# Substitutions in a nanobody designed against a Myroides winged helix-turn-helix regulator

The starting design was a 118-residue nanobody that sat against a largely helical surface of its target, a winged helix-turn-helix transcriptional regulator from Myroides, using its framework as well as its CDR loops. All structures and binding effects described here were computed, and none has been tested experimentally.

Target sequence, possibly one domain of the protein: MAKSDEKTTKCPAEELLKTLGGKWKVHIIHITEEEPKRFRDYMRLLEGANKQSVSVALKELEEDGFLIKSVIKERPLHIEYSLTERAKLVIPVLDNLYNALQVT

Starting nanobody: QVQLVESGGGLVQAGGSLRLSCAASGSTSSIFIMGWYRQAPGKERELVAAIQLAIGSPYYADSVKGRFTISRDNAKNTVYLQMNSLKPEDTAVYYCAALLSPGGPLYWGQGTQVTVSS

Predicted structure:
Amino acid sequence: MAKSDEKTTKCPAEELLKTLGGKWKVHIIHITEEEPKRFRDYMRLLEGANKQSVSVALKELEEDGFLIKSVIKERPLHIEYSLTERAKLVIPVLDNLYNALQVT
Amino acid sequence: QVQLVESGGGLVQAGGSLRLSCAASGSTSSIFIMGWYRQAPGKERELVAAIQLAIGSPYYADSVKGRFTISRDNAKNTVYLQMNSLKPEDTAVYYCAALLSPGGPLYWGQGTQVTVSS
């Protein structure tokens, strides 16, 4: 009976899973951590991904405020994706999950 | 609405220490993560340290691991950054940030200057 006062109103893990639980999203965030990336980088680094699922994940991450899509040049078209400051703060939570799943 | 007030910046010689504070006020009961960013002149703002307020789990950028410690006092809605073994490259404006939920608003403090002289 100890969960009624705080846990029901403060569940950041549930919100995180609802927001970032879609296919490829966590991987995309980690891939983008050190530097901006192009669509082709995600296709190269996400083994088994198809273009449609990566495109959907990138769009949703942008709409949800985790990625910034930047047009660097229009001719030839050069688009990069980078992390928002929100995404950078959330990375510690993702790293904790990743580390908890890694047996050393 | 959350307001963040940083304090504790200043001038210190290399090898010295400073302790930054960030006090949160307003609708603070739902703050998910608080963190410290820094921005040196001509450089992009970078995340230095962060802490999940409910569980106290800290994060550190590689450049400050072992030298900086983030901590919290949830009763005061305040986080601290203890900065030890300071180097000239730590010179920057340090900003406190708070995130209320993964998709929620991100709030910023005004910044506090840290200057490390050699």

Numbering runs sequentially along each chain and follows no antibody scheme. In CDR1, binder F32 lay against target P12 and V93, and I33 against target L89. CDR2 placed Q52 on target V93 and Y59 on target P92, while S57 hydrogen-bonded to target N96. Framework residues Y37, L47 and W108 together covered target E85, K88 and L89, with Y37 also hydrogen-bonding to the E85 backbone.

In CDR3, L99 met target R86 and L89, P102 met target E15 and L16, and L106 met target E85. The backbones of binder P102 and G104 hydrogen-bonded to target R86.

## Q52E

Given Q52E, the starting nanobody was predicted to bind worse. The CDR2 glutamine had rested on target V93, and the glutamate design could not be placed reliably on the target. The substitution kept the side chain's shape but added a charge beside a hydrophobic residue, which may have been costly in this sequence context. The starting design remained the parent sequence.

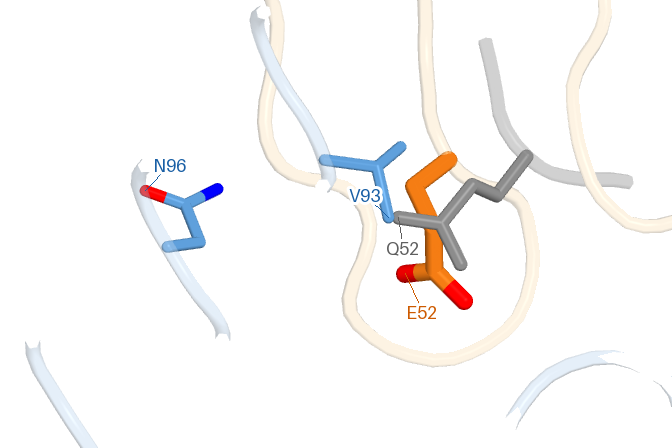
Binder Q52E near target V93 and N96, with the old side chain in gray, the new one in orange and target residues in blue. These views use one predicted model apiece and draw its polar contacts as dashes; the text counts only contacts that most of the models share.

## L99T

Compared with the parent sequence, L99T came out negative for computed binding. The CDR3 leucine had lain against target R86 and L89, whereas the threonine design had no dependable binding geometry. A shorter, more polar side chain probably could not cover the same nonpolar surface. Leucine was kept.

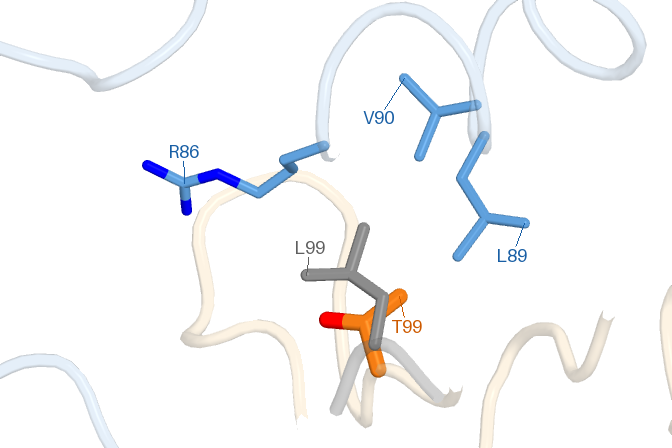
Binder L99T beside target R86, L89 and V90.

## G104L

For G104L, the calculation gave tighter binding. Binder position 104 kept its backbone hydrogen bond to target R86, and the new side chain packed against target E15 and R86. Nearby, binder S101 gained contact with target P12, while P102 lost its packing on target E15 and L16.

Leucine may have helped by burying more surface, or by restricting a loop that glycine left flexible. This design became the parent sequence.

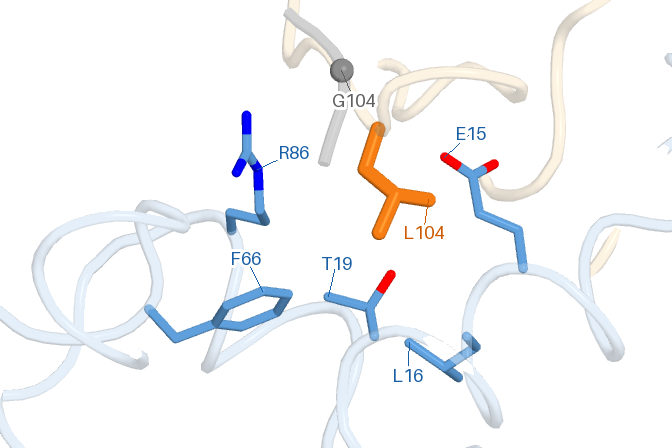
Binder G104L with target E15, L16, T19, F66 and R86.

## Q52I/A54S/S101I

The thing to know about Q52I/A54S/S101I is that it greatly weakened the predicted interaction. In the parent sequence, Q52 touched target V93, A54 had no consistent partner, and S101 lay on target P12 and hydrogen-bonded to target E15. No convincing complex emerged afterward. An isoleucine side chain cannot hydrogen-bond as serine does, but this design alone could not assign the loss to any one substitution. All three were dropped.

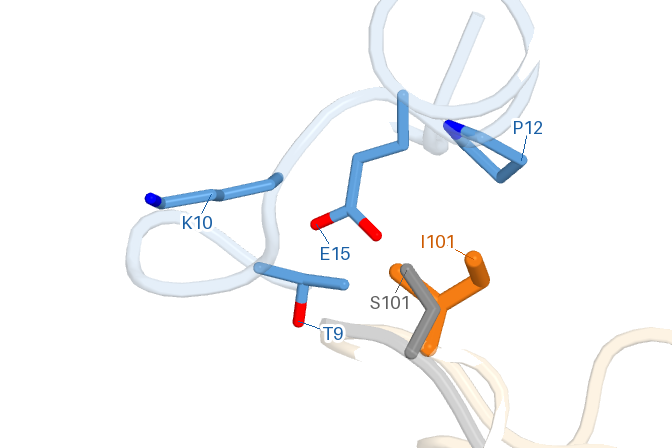
Binder S101I beside target T9, K10, P12 and E15.

## Q52I

With Q52I alone, predicted affinity fell far below that of the parent sequence. Isoleucine packed on target V93 just as glutamine had, so the contacts did not explain the fall. Its branching near the backbone, or its lack of a polar tip, may have suited CDR2 poorly. The substitution was discarded, and it could have accounted for the preceding loss without any help from A54S or S101I.

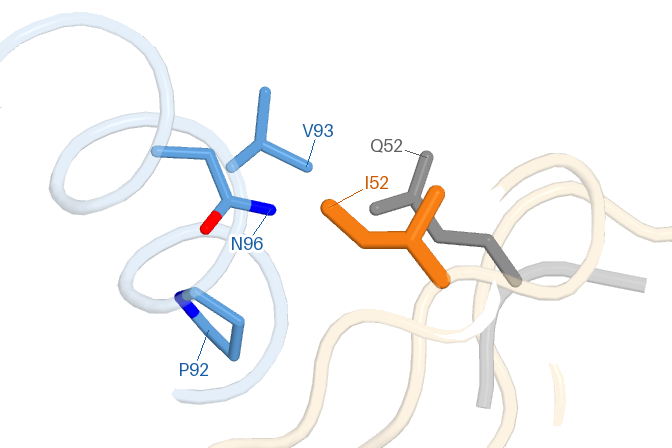
Binder Q52I near target P92, V93 and N96.

## M34V/S101R/G103L

In this binder, M34V/S101R/G103L boosted modelled binding. Binder G103 had made a backbone hydrogen bond to target E15, and leucine instead reached target T19 and D64. Position 101 gave up the serine's contacts with target P12 and E15, and its arginine sat near the like charge of target K10. Binder V34 only grazed target L89, where methionine had made no lasting contact.

Elsewhere, binder F32 picked up target A13, L99 packed on target R86, and P102 regained target E15, while L104 lost its side-chain packing. The new surface covered by L103 was a plausible source of the gain, although no design isolated it. All three substitutions joined G104L in the parent sequence.

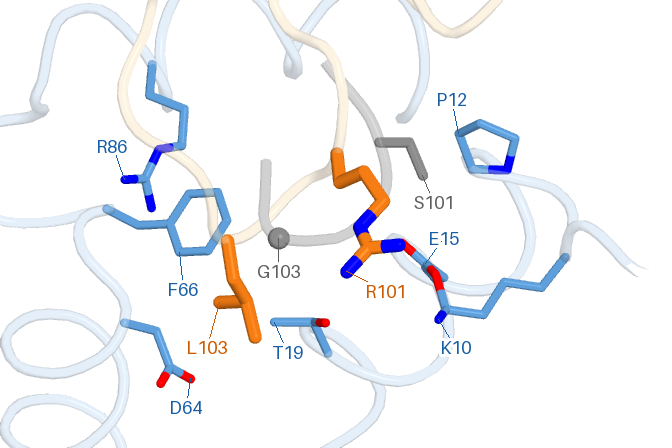
Binder S101R and G103L among target K10, P12, E15, T19, D64, F66 and R86.

## V34F

Given V34F, the nanobody was expected to bind about as well as before. Phenylalanine, like valine, merely brushed target L89, although binder F32 gained contact with target L16. Position 34 seemed too marginal to the interface for the extra bulk to matter, and valine stayed.

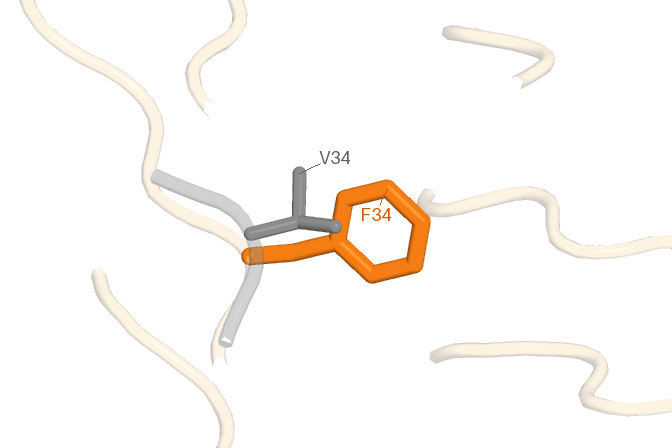
Binder V34F, with no target residue close enough to be drawn.

## L106F

Set against the parent sequence, L106F was strongly negative for computed binding. The leucine had fitted against target E85 and R86, and with phenylalanine the nanobody found no reliable placement. Charged residues offer nonpolar surface along their carbon stems, and a rigid aromatic ring may have fitted that surface less well than leucine. L106 was retained.

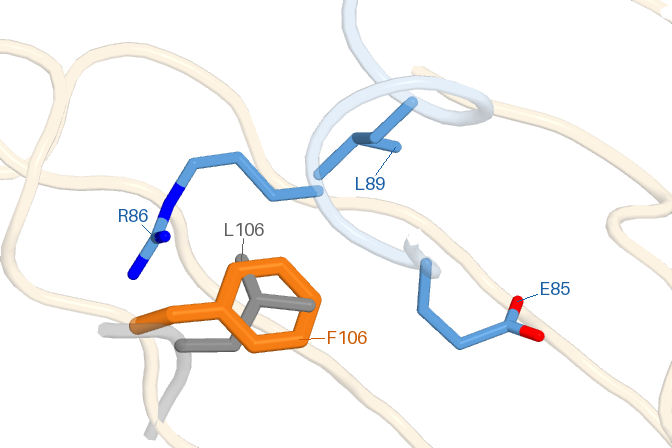
Binder L106F beside target E85, R86 and L89.

## S29R/R101Y/L104G

The prediction for S29R/R101Y/L104G was much weaker binding. Binder position 29 had no stable contact before or after. Y101 packed on target E15, replacing the arginine near target K10, and G104 kept the backbone hydrogen bond to target R86. Binder F32 lost target A13, but L47 gained target P92, and L103 gained packing on target F66 and a backbone hydrogen bond to R86.

These contacts gave little reason for so large a loss. Restoring glycine may have loosened CDR3, consistent with the earlier G104L result, but the other substitutions could also have contributed. The parent sequence was unchanged.

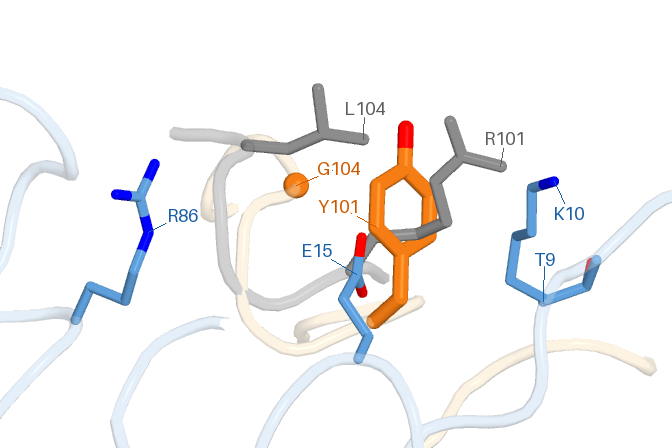
Binder R101Y and L104G with target T9, K10, E15 and R86.

## Y59F/L104N/L106Q

The main point about Y59F/L104N/L106Q is that it severely weakened the modelled interaction. Binder Y59 had rested on target P92, the L104 backbone had bonded to target R86, and L106 had packed on target E85 and R86. The new complex was too uncertain for its contacts to be read. Making both leucines polar may have undermined CDR3 packing, although the loss of the tyrosine hydroxyl could not be separated from that. None was kept.

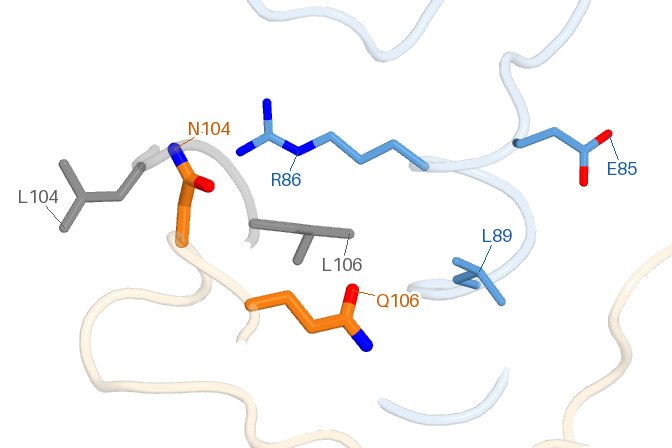
Binder L104N and L106Q near target E85, R86 and L89.

## Q52L/R101G/L103G

With Q52L/R101G/L103G, expected affinity dropped sharply relative to the parent sequence. Beforehand, binder Q52 lay on target V93, R101 near target K10, and L103 on target T19 and D64. Afterward there was no trustworthy arrangement. The glycines removed side chains and probably made CDR3 more mobile, while Q52L echoed the unfavorable nonpolar replacement in Q52I. Their shares of the loss were unknown, and the design was set aside.

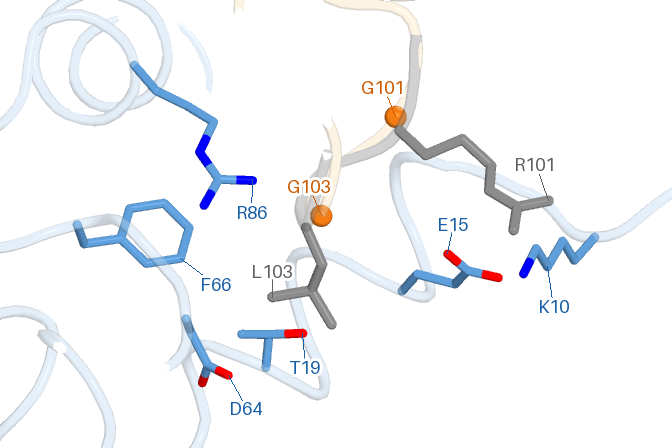
Binder R101G and L103G with target K10, E15, T19, D64, F66 and R86.

## P102W

In this nanobody, P102W greatly reduced predicted binding. The proline had nestled against target E15 and L16 while its backbone hydrogen-bonded to target R86. The tryptophan design did not settle into a credible complex. The indole was probably too large for the site, and the loop also lost proline's backbone constraint. Proline stayed.

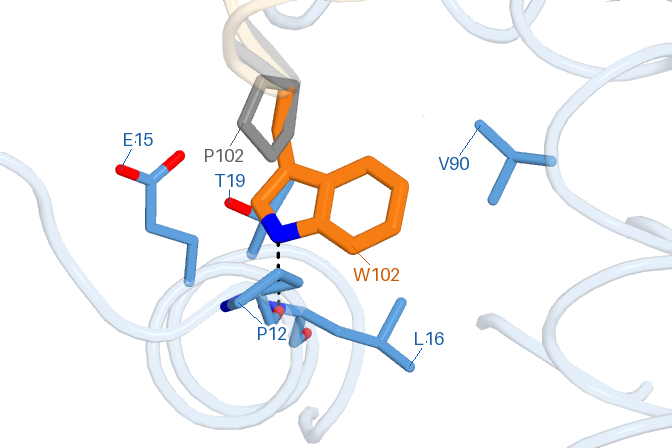
Binder P102W among target P12, E15, L16, T19 and V90.

## L99F

Given L99F, the nanobody was predicted to bind far worse. Leucine had packed on target R86, and its replacement left the binding geometry unresolved. Together with L99T, this suggested a site that needed roughly leucine's size and shape, since neither a small polar residue nor a larger aromatic one served. The parent sequence kept L99.

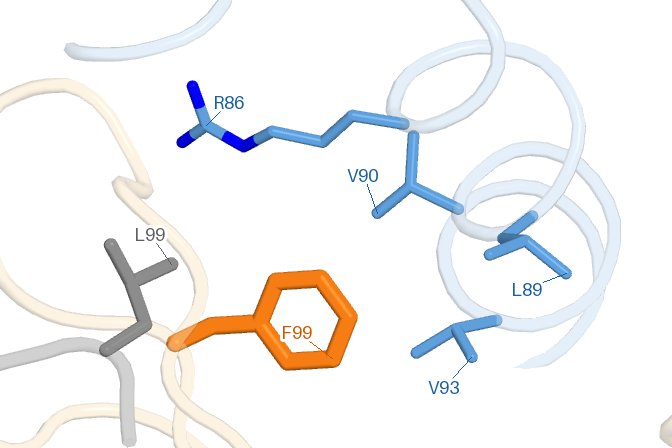
Binder L99F beside target R86, L89, V90 and V93.

## S29H

Against the parent sequence, S29H was essentially flat for computed binding. Neither serine nor histidine at this CDR1 position held a persistent contact with the target, which probably explained the indifference. The substitution was not carried forward.

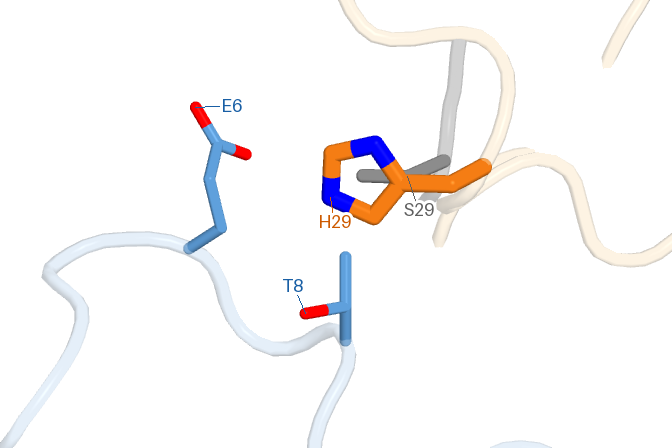
Binder S29H with target E6 and T8.

## Q52E

For Q52E on the current parent sequence, the calculation gave tighter binding. Glutamate packed on target V93 as glutamine had, and the differences appeared elsewhere. Binder F32 gained target L16, while R101 gained packing on target P12 and a hydrogen bond to the backbone of target K10.

The same substitution had been unfavorable in the starting design, so its effect depended on the substitutions acquired since. Perhaps the remodelled CDR3 seated the nanobody differently, or the negative charge offset the added arginine, but the local contact did not settle the matter. Q52E entered the parent sequence.

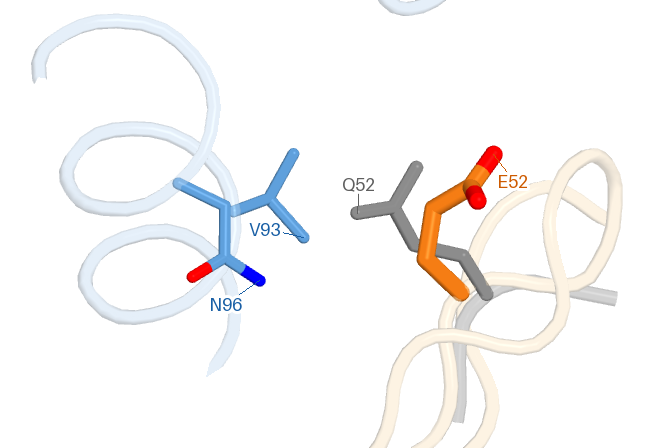
Binder Q52E beside target V93 and N96.

## L53I

What stood out about L53I was how little it changed the predicted interaction. Neither isomer engaged the target consistently from this CDR2 position. Binder R101 lost its packing on target P12, suggesting that this particular contact contributed little. Leucine was retained.

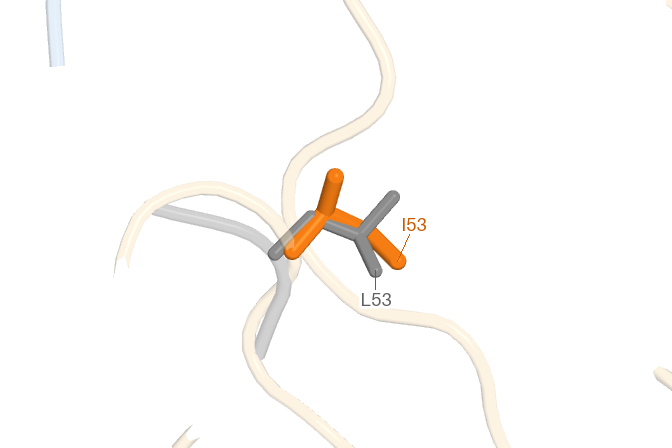
Binder L53I, with no target residue near enough to be shown.

## I33M/L100I/R101Y

With I33M/L100I/R101Y, modelled affinity fell far below that of the parent sequence. Binder I33 had packed among target L89, V90 and V93, and L100 had just skimmed target P12. R101 had formed a salt bridge with target E15 alongside its contacts with K10 and P12. The new design could not be positioned with confidence.

Tyrosine cannot supply that salt bridge, and methionine may have fitted the hydrophobic patch less well. Both designs containing R101Y fared badly, but neither tested it alone. The parent sequence stood.

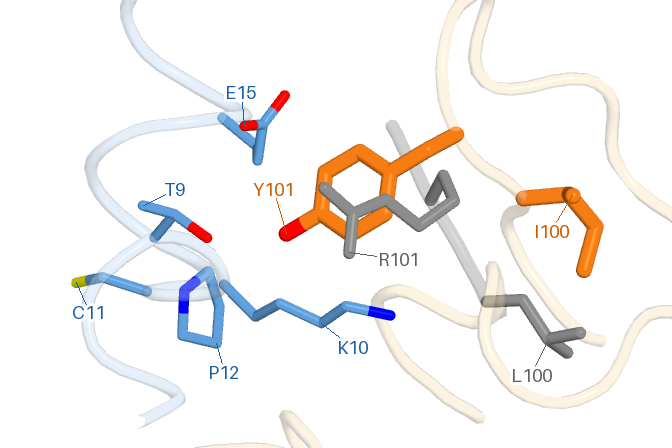
Binder L100I and R101Y near target T9, K10, C11, P12 and E15.

## R101L

In this binder, R101L reduced computed binding. Leucine packed on target K10 and P12 but lost the arginine's hydrogen bond to the K10 backbone and its salt bridge with target E15. Binder L103 also lost contact with target T19. Nonpolar packing apparently did not replace the polar interactions of the guanidinium group, so arginine stayed.

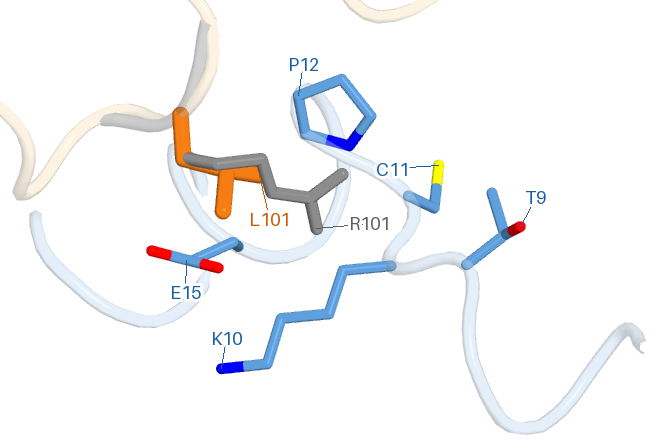
Binder R101L beside target T9, K10, C11, P12 and E15.

## The final design: M34V/Q52E/S101R/G103L/G104L

The best design carried these five substitutions and was predicted to bind far better than the starting nanobody, although its interface was modelled with only moderate confidence.

Final sequence: QVQLVESGGGLVQAGGSLRLSCAASGSTSSIFIVGWYRQAPGKERELVAAIELAIGSPYYADSVKGRFTISRDNAKNTVYLQMNSLKPEDTAVYYCAALLRPLLPLYWGQGTQVTVSS

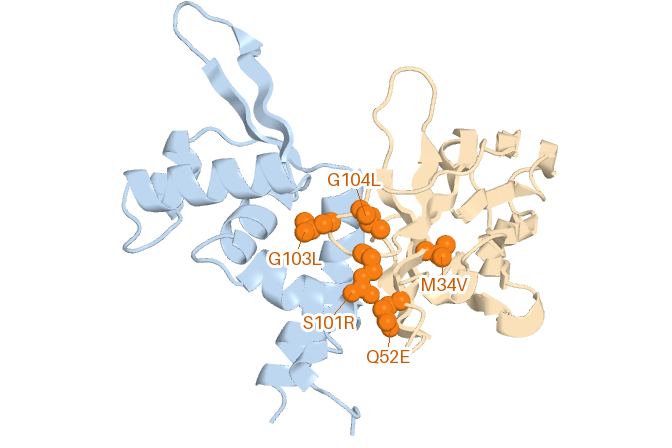
The whole final complex, with the target in pale blue, the binder in pale orange and the side chains that differ from the start as orange spheres.

## What this target wanted from a binder

The predictions favored nonpolar cover over the target's hydrophobic helical surface. Binder F32 lay on target P12, A13, L16 and V93, I33 on target L89, V90 and V93, and Y59 on target P92. Framework Y37, L47 and W108 covered target E85 and L89, and binder S57 hydrogen-bonded to target N96. None of these binder positions was varied alone, so their importance was inferred from the structures.

The clearest preferences were in CDR3. The predictions favored leucines at 99 and 106 against target R86, proline at 102, and leucine over glycine at 104, with the backbone from 102 to 104 hydrogen-bonding to R86. Binder L103 covered target T19, D64 and F66, although its benefit was never isolated. At 101, arginine paired with target E15 and outperformed leucine. In CDR2, position 52 favored a polar side chain, with glutamate preferred only once the other substitutions were present.

The changes to avoid were aromatic residues at binder positions 99, 102 and 106, threonine at 99, and isoleucine at 52. Combinations that put glycine or polar residues in place of the CDR3 leucines were also disfavored. The single substitutions at 29, 34 and 53, where the binder made little or no contact, left predicted binding about the same.